Designing a minibinder against a Nitrospira DUF5615 protein

The binder covers a surface where an exposed strand lies beside a helical patch on a DUF5615 domain-containing protein from Nitrospira. The strand offers backbone hydrogen bonds and a row of arginines alternating with hydrophobic residues, while the helical patch presents glutamates, a histidine, a tyrosine and a leucine. All structures and outcomes here are computed by a model, and none is measured in an experiment.

Target sequence: MKFLLDVCCSSHSLRRLLVECGHDVRLVSETDPRASDETVLAMAHEEGRVVITEDKDFGELIAVQRRPHSGIIRFLELSVSEQVTAMQEVLSHYRSELELRAVMVVTRGRIRVRPRT

Starting minibinder, 72 residues: QPLRLFIFRVPVRDLEGRIRQALVRISLTPRQARALRFEARPSDEEPGEFVVSYRNPEGRLVEMFFTQGQLQ

Folding the sequences together gives this model.
Amino acid sequence: MKFLLDVCCSSHSLRRLLVECGHDVRLVSETDPRASDETVLAMAHEEGRVVITEDKDFGELIAVQRRPHSGIIRFLELSVSEQVTAMQEVLSHYRSELELRAVMVVTRGRIRVRPRT
Amino acid sequence: QPLRLFIFRVPVRDLEGRIRQALVRISLTPRQARALRFEARPSDEEPGEFVVSYRNPEGRLVEMFFTQGQLQ
């Protein structure tokens, strides 16, 4: 799959996991580290990339402003190591939902999945 | 109003079957969906939205959100 890692989620460990699993990974920090969330979302959608972020503002762009997207994973209150573990679980068990461009929010004890309409 | 409980105008019996079919389409095998113990309720977040909750084998609570169109 194709991913765009927001600045807040561009750890080396998370990038390495995705690349080693054979995914195409772009980093906002290496493209335009000052890009607004609107710009990040537009960049990702143009290339068919799932956005990986910690930022709640993507929820506003999708749910309220109805902006087009190609899927979003938000990690909430997770350390880098917890994000890597959660991402492994998502790729192993919820890949089909990502391929359908779902919006996912992952916390320590919960996964919330909203399929794209 | 019970209208929110019948967002899709489907009897409760048919609703369970439609939920299992939706889960097969996006996540589960037919065997997993048939055996799944889940709870379903109207979403508190959006009108016309329905949430299906279950525990996965890792113990994480999964909340799958569906609209009327996704259950048809």
């Amino acid at each position: 799959m194709k991913f765009l890692l927001d600045v807040c989620c561009s750890s080396h460990s998370l990038r390495r996991l995705l690349v080693e699993c054979g995914h195409d990974v772009r980093l906002v920090s290496e493209t335009d580290p000052r890009a607004s969330d609107e710009t990040v979302l537009a960049m990702a959608h143009e290339e068919g990339r799932v956005v990986i972020t910690e930022d709640k503002d993507f929820g506003e762009l999708i749910a309220v402003q109805r902006r087009p997207h190609s899927g979003i994973i938000r990690f909430l209150e997770l350390s880098v190591s917890e994000q890597v573990t959660a991402m492994q679980e998502v790729l192993s068990h919820y890949r089909s939902e990502l391929e359908l461009r779902a919006v996912m929010v992952v916390t320590r004890g919960r996964i919330r999945v909203r399929p794209r309409t | 109003q019970p209208l929110r409980l019948f967002i899709f105008r489907v009897p409760v019996r048919d609703l369970e079957g439609r939920i299992r079919q939706a889960l097969v389409r996006i996540s589960l095998t037919p065997r997993q969906a048939r055996a799944l113990r889940f709870e379903a309720r109207p979403s508190d977040e959006e009108p016309g939205e329905f949430v299906v909750s279950y525990r996965n084998p890792e113990g994480r609570l999964v909340e799958m959100f569906f609209t009327q169109g996704q259950l048809q």

The binder's fifth strand pairs with the target's strand, joining the backbones of binder L61, E63 and F65 to those of target G109, I111 and V113. Binder E45, E49 and E63 form salt bridges with the arginine row, and binder I26, S27, N56, E58 and R60 reach the helical patch. Each variant makes one replacement in the binder and is compared with the incumbent, the best design so far.

The first variant, E46→R, leaves predicted binding about unchanged. The glutamate sits in a binder loop with no steady partner on the target. Arginine reaches target R114 and rests against it, but also brings positive charges together, so the added contact and the repulsion may offset each other. The starting design remains the incumbent.

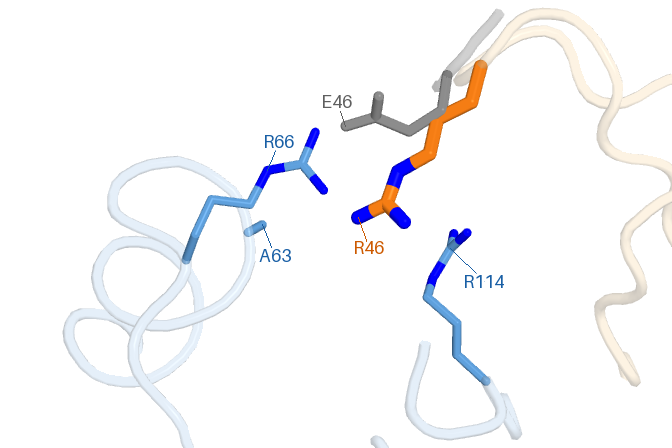
E46→R near target A63, R66 and R114, with the old side chain in gray, the new one in orange and target residues in blue. Here and below, any dashes link polar atoms that lie close in one sampled model; the text counts only contacts that most of the models share.

With L61→E, the binder is about as likely to bind as before, by the model. On the pairing strand, glutamate keeps the leucine's backbone hydrogen bonds to target G109 and I111 and its contact with target R110. Opposite charges are now neighbors, yet no salt bridge appears. L61 stays.

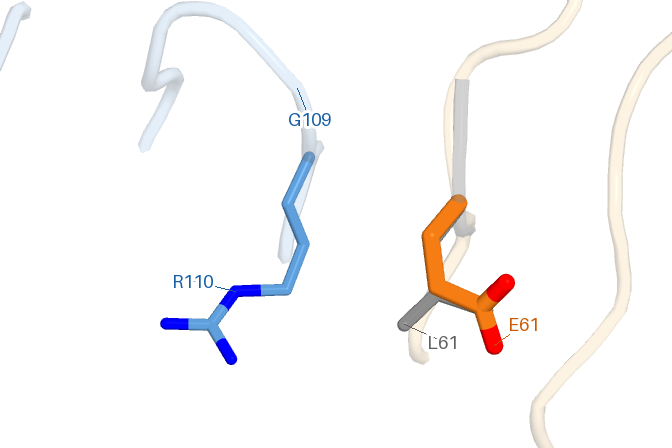
Binder L61→E beside target G109 and R110.

L61→V makes no appreciable difference to the prediction. Valine, a branched residue well suited to strands, preserves the backbone bonds but loses contact with target R110. Taken together, the two variants suggest that this position contributes mainly through its backbone, and the incumbent stands.

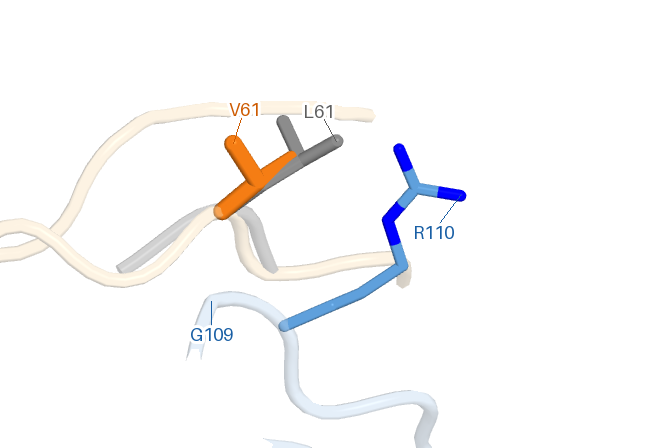
Binder L61→V beside target G109 and R110.

Further along the same strand, M64→H is neutral in the model. Methionine lies against target E97 and V113, whereas histidine touches only V113, and binder I26 picks up a contact with E97. That new contact may compensate for the lost one. Methionine is retained.

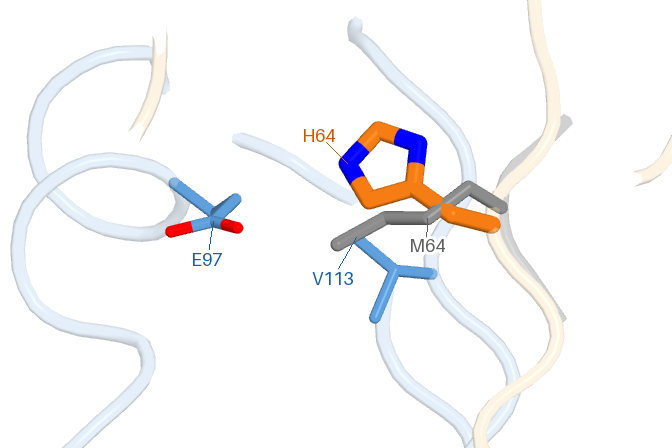
Binder M64→H with target E97 and V113.

The replacement E58→M brings a predicted gain. The loop glutamate hydrogen bonds to target H93, but it also sits close to the negative charge of target E89. Methionine gives up the hydrogen bond and settles against both residues. The likely benefit is that a flexible, uncharged side chain covers this patch without repulsion. This variant becomes the incumbent.

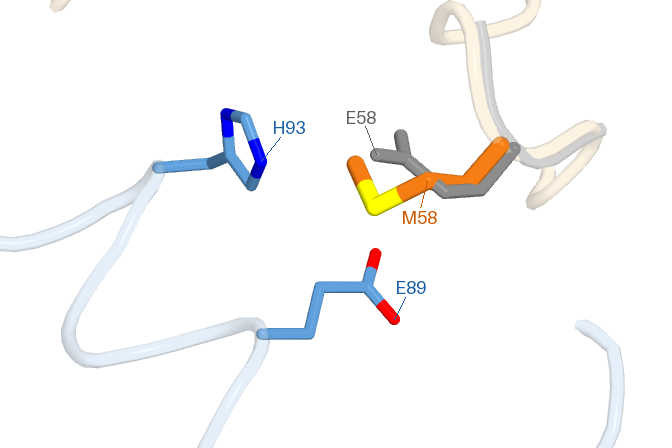
Binder E58→M with target E89 and H93.

With F65→R, predicted binding is reduced. Phenylalanine, on the pairing strand, lies against target R112 and R114, a suitable setting for an aromatic ring because its face attracts positive groups. Arginine keeps those contacts and the backbone bond to target V113, but adds positive charge among the arginines, and binder E45 loses its salt bridge to R114. New contacts from binder F66 and Q70 to the target's tail apparently cannot compensate, so F65 stays.

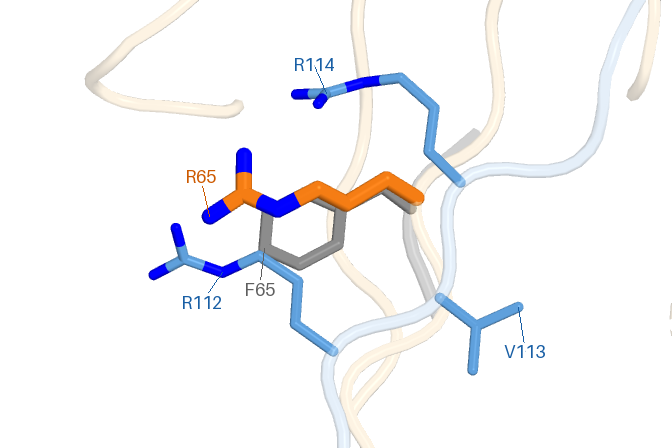
Binder F65→R with target R112, V113 and R114.

E46→R, now made in the design carrying M58, improves predicted binding. As before, a glutamate with no steady contact gives way to an arginine that touches target R114 despite their like charges. These contacts do not explain why the outcome differs, but the comparison shows that a replacement's effect can depend on the rest of the sequence. The incumbent now carries R46 and M58.

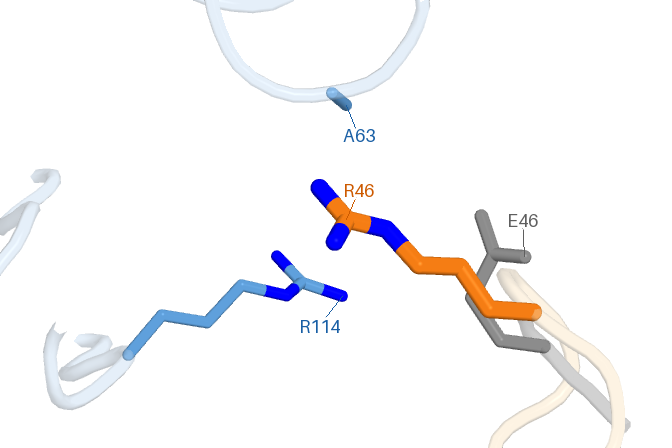
Binder E46→R near target A63 and R114.

Next door in the loop, E45→N gives a predicted loss. Glutamate forms salt bridges with target R112 and R114, while the shorter, neutral asparagine holds no steady contact. Negative charge and sufficient reach both plausibly matter here, although this variant cannot separate them. E45 is kept.

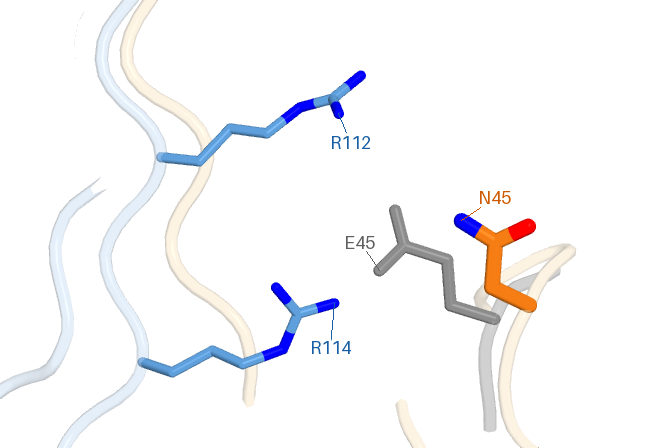
Binder E45→N with target R112 and R114.

The Q70→E variant is less likely to bind, by the model. This loop glutamine only grazes P115, R116 and T117 at the end of the target chain. Glutamate still brushes P115 and T117, but forms no salt bridge with R116 and no longer touches it. Such faint contacts offer little explanation for the loss, and the replacement is dropped.

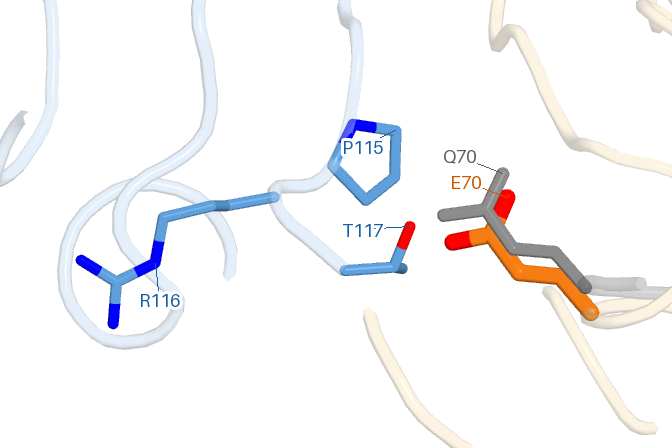
Binder Q70→E near target P115, R116 and T117.

Q70→R, with the opposite charge, lowers predicted binding too. Arginine makes firmer contact with target P115, while the light touches on R116 and T117 disappear. Since either charge fares worse than glutamine, the position may prefer a neutral side chain, though the contacts do not show why. Q70 remains.

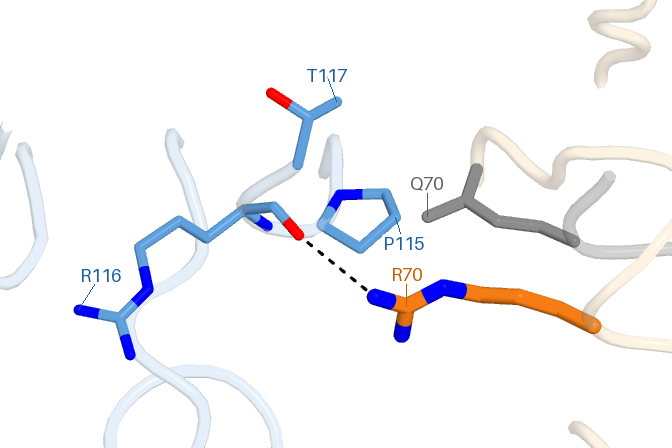
Binder Q70→R near target P115, R116 and T117.

On the binder's second strand, I26→L produces neither a predicted gain nor a loss. In the incumbent, isoleucine touches target E97, L100 and P115. Leucine keeps only the E97 contact and adds a hydrogen bond from its backbone to target S96. The exchange appears roughly even and is not carried forward.

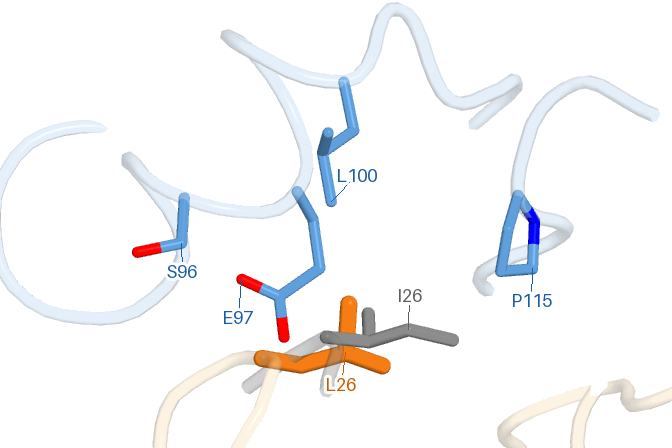
Binder I26→L with target S96, E97, L100 and P115.

I26→V makes the design more likely to bind, by the model. Valine retains the nonpolar contacts with target L100 and P115, lets go of E97 and gains the backbone hydrogen bond to S96. Leucine makes that bond too, so the advantage may lie in forming it while keeping the nonpolar contacts. V26 joins R46 and M58 in the incumbent.

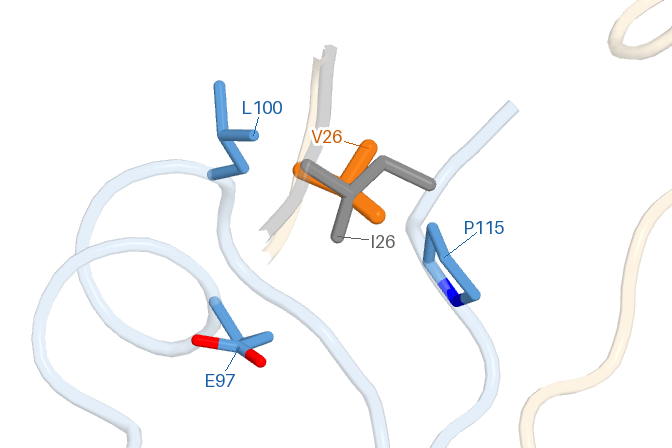
Binder I26→V with target E97, L100 and P115.

F65→Y causes a large predicted loss. The ring still lies against target R112 and R114, the backbone still pairs with V113, and the added hydroxyl comes with a hydrogen bond to R112. Elsewhere, however, binder E45 loses its salt bridge to target R114, and binder R60 loses contact with target G109. The hydroxyl may disturb the arrangement around the arginines at a cost greater than the new bond repays. Phenylalanine stays.

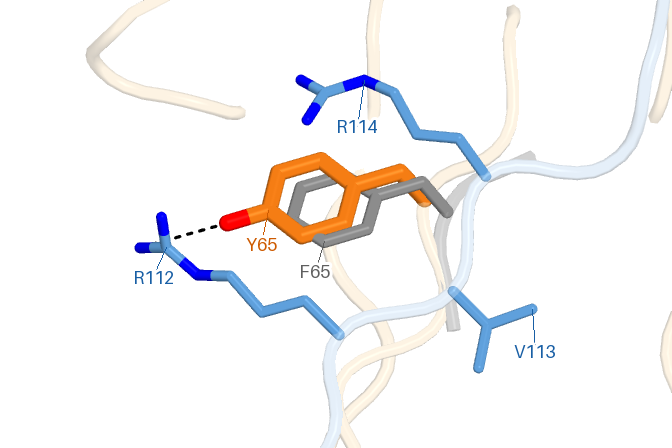
Binder F65→Y with target R112, V113 and R114.

With M64→L, predicted binding is sharply reduced. In this incumbent methionine touches target V113, and leucine does the same, so the contacts leave the result unexplained. Histidine was tolerated in the starting design, which argues against a strict need for methionine. Leucine's forked aliphatic shape may simply fit poorly, and M64 is kept.

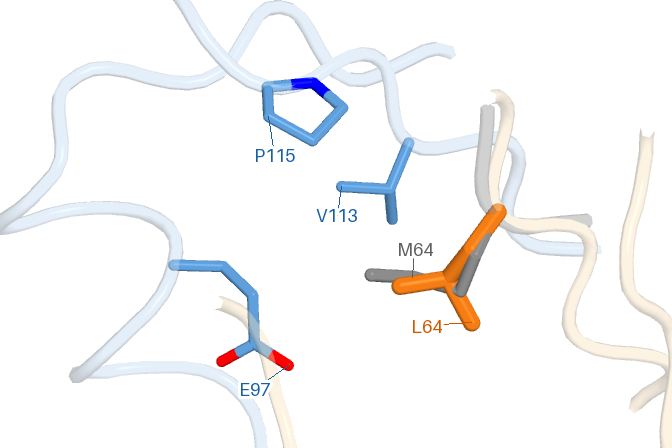
Binder M64→L with target E97, V113 and P115.

R46→K yields a large predicted gain. Lysine remains near the positive charge of target R114 but no longer presses against it. The other side of the interface also shifts: binder L3 meets target S92 and H93, and binder L5 meets target S96. Binder V26 leaves target L100 and P115, and binder S27 loses its hydrogen bond to target E97. The gain may come from this new seating on the helical patch, although the local contacts do not reveal how lysine brings it about. The incumbent now carries V26, K46 and M58.

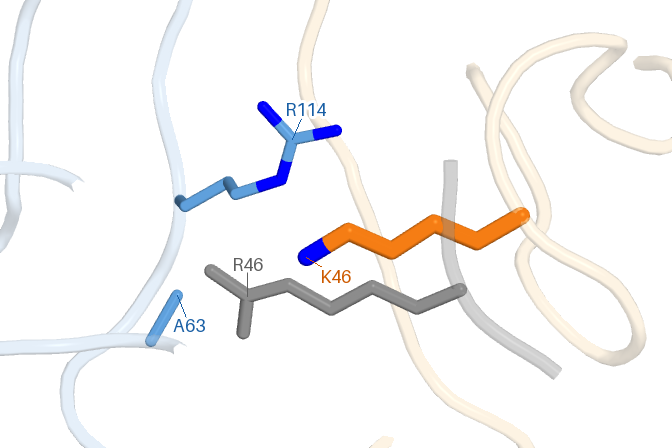
Binder R46→K near target A63 and R114.

The R60→M variant is far less likely to bind, by the model. From the pairing strand, arginine forms a salt bridge with target E89, hydrogen bonds to the backbone of target T107 and R108, and lies along R108 through I111. Methionine preserves contact with G109, R110 and I111 but has no charged tip to supply the polar links, which probably explains much of the loss. The contacts of binder L3 and L5 also vanish as V26 and S27 return to target P115 and E97. R60 is retained.

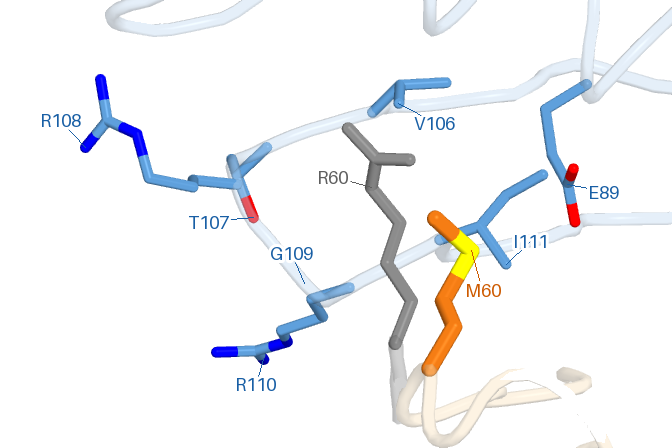
Binder R60→M with target E89 and the stretch from V106 to I111.

V26→F greatly reduces predicted binding. In the incumbent's new seating, valine nestles against target H93 and Y94. Phenylalanine instead touches target P115, binder S27 returns to target E97, and binder L3 and L5 lose their hold on the helical patch. The ring is probably too bulky for the place that valine occupies, and V26 stays.

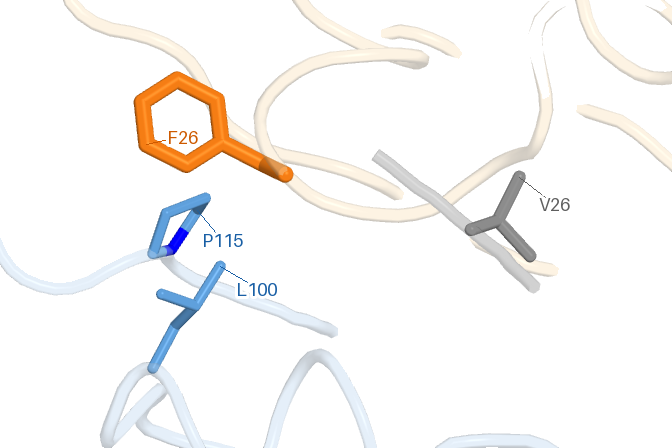
Binder V26→F near target L100 and P115, with the old binder laid onto the new pose.

After V62→T, predicted binding is essentially unchanged. Valine, on the pairing strand, contacts target Y94 and I111. Threonine has nearly the same shape, stays against Y94 and adds a hydrogen bond to it, but loses I111. Binder R60 also gains contact with target V106, and binder K46 is no longer close to target R114. These changes seem to balance, and the incumbent keeps valine.

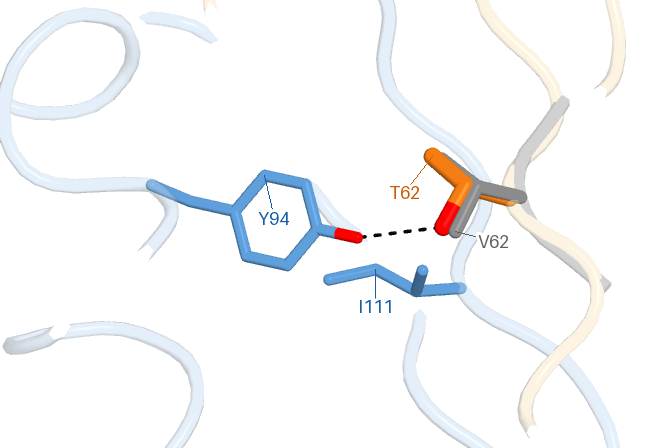
Binder V62→T with target Y94 and I111.

F65→Y, made this time in the design carrying K46, again gives a large predicted loss. Tyrosine keeps the ring's contacts with target R112 and R114 and the backbone bond to V113, now without a hydrogen bond to R112. Binder L3 and L5 disengage, while V26 and S27 return to target P115 and E97. The details differ between the two backgrounds, but both suggest that the hydroxyl is hard to accommodate without disturbing other contacts. F65 is kept.

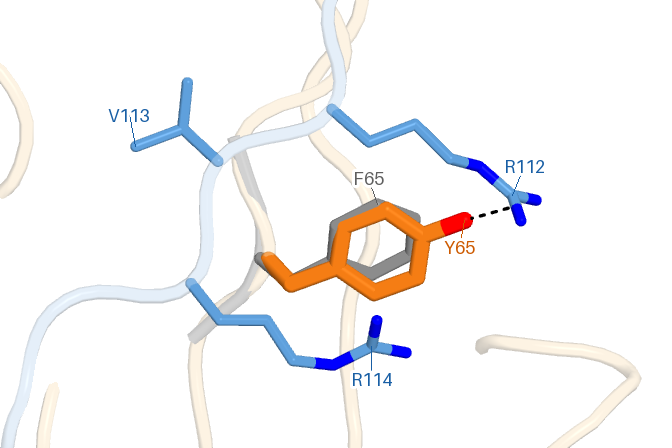
Binder F65→Y beside target R112, V113 and R114.

The best design overall is the incumbent established by R46→K. It differs from the start by I26→V, E46→K and E58→M, and its predicted binding is greatly improved.

Final sequence: QPLRLFIFRVPVRDLEGRIRQALVRVSLTPRQARALRFEARPSDEKPGEFVVSYRNPMGRLVEMFFTQGQLQ

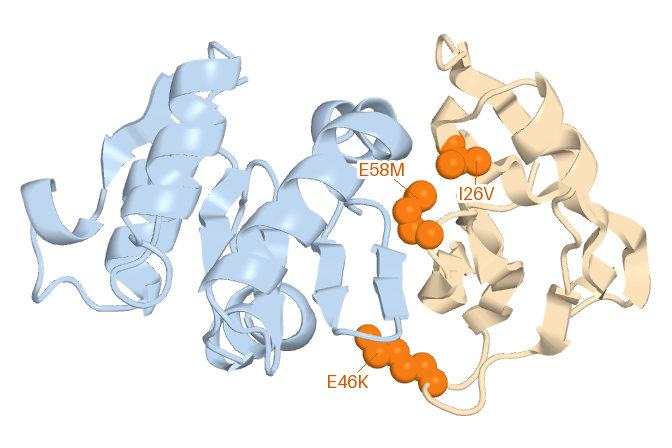
The whole final complex, with the target in pale blue, the binder in pale orange and the changed side chains V26, K46 and M58 as orange spheres.

Against this target, the predictions favor a binder strand that pairs with the backbone of target G109, I111 and V113, supported by specific side chains at either end. At one end they favor arginine at binder position 60, linking target E89 to the loop backbone. At the other they favor phenylalanine at 65 against target R112 and R114, with glutamate at 45 bridging the same arginines. Binder E49 and E63 add salt bridges to the arginine row, though neither is tested by a replacement. Binder positions 61 and 62 tolerate the alternatives tried, and 64 accepts methionine or, in the starting background, histidine.

Toward the helical patch, the predictions favor uncharged methionine at binder position 58 beside target E89 and H93, a small valine at 26, and a seating that brings binder L3 and L5 onto the target. That seating first appears with lysine at binder position 46, the preferred residue there despite its closeness to target R114. In the binder, the predictions argue against removing the charges at 45 or 60, placing arginine or tyrosine at 65, using leucine at 64 or a bulky ring at 26, and giving position 70 a charge of either sign.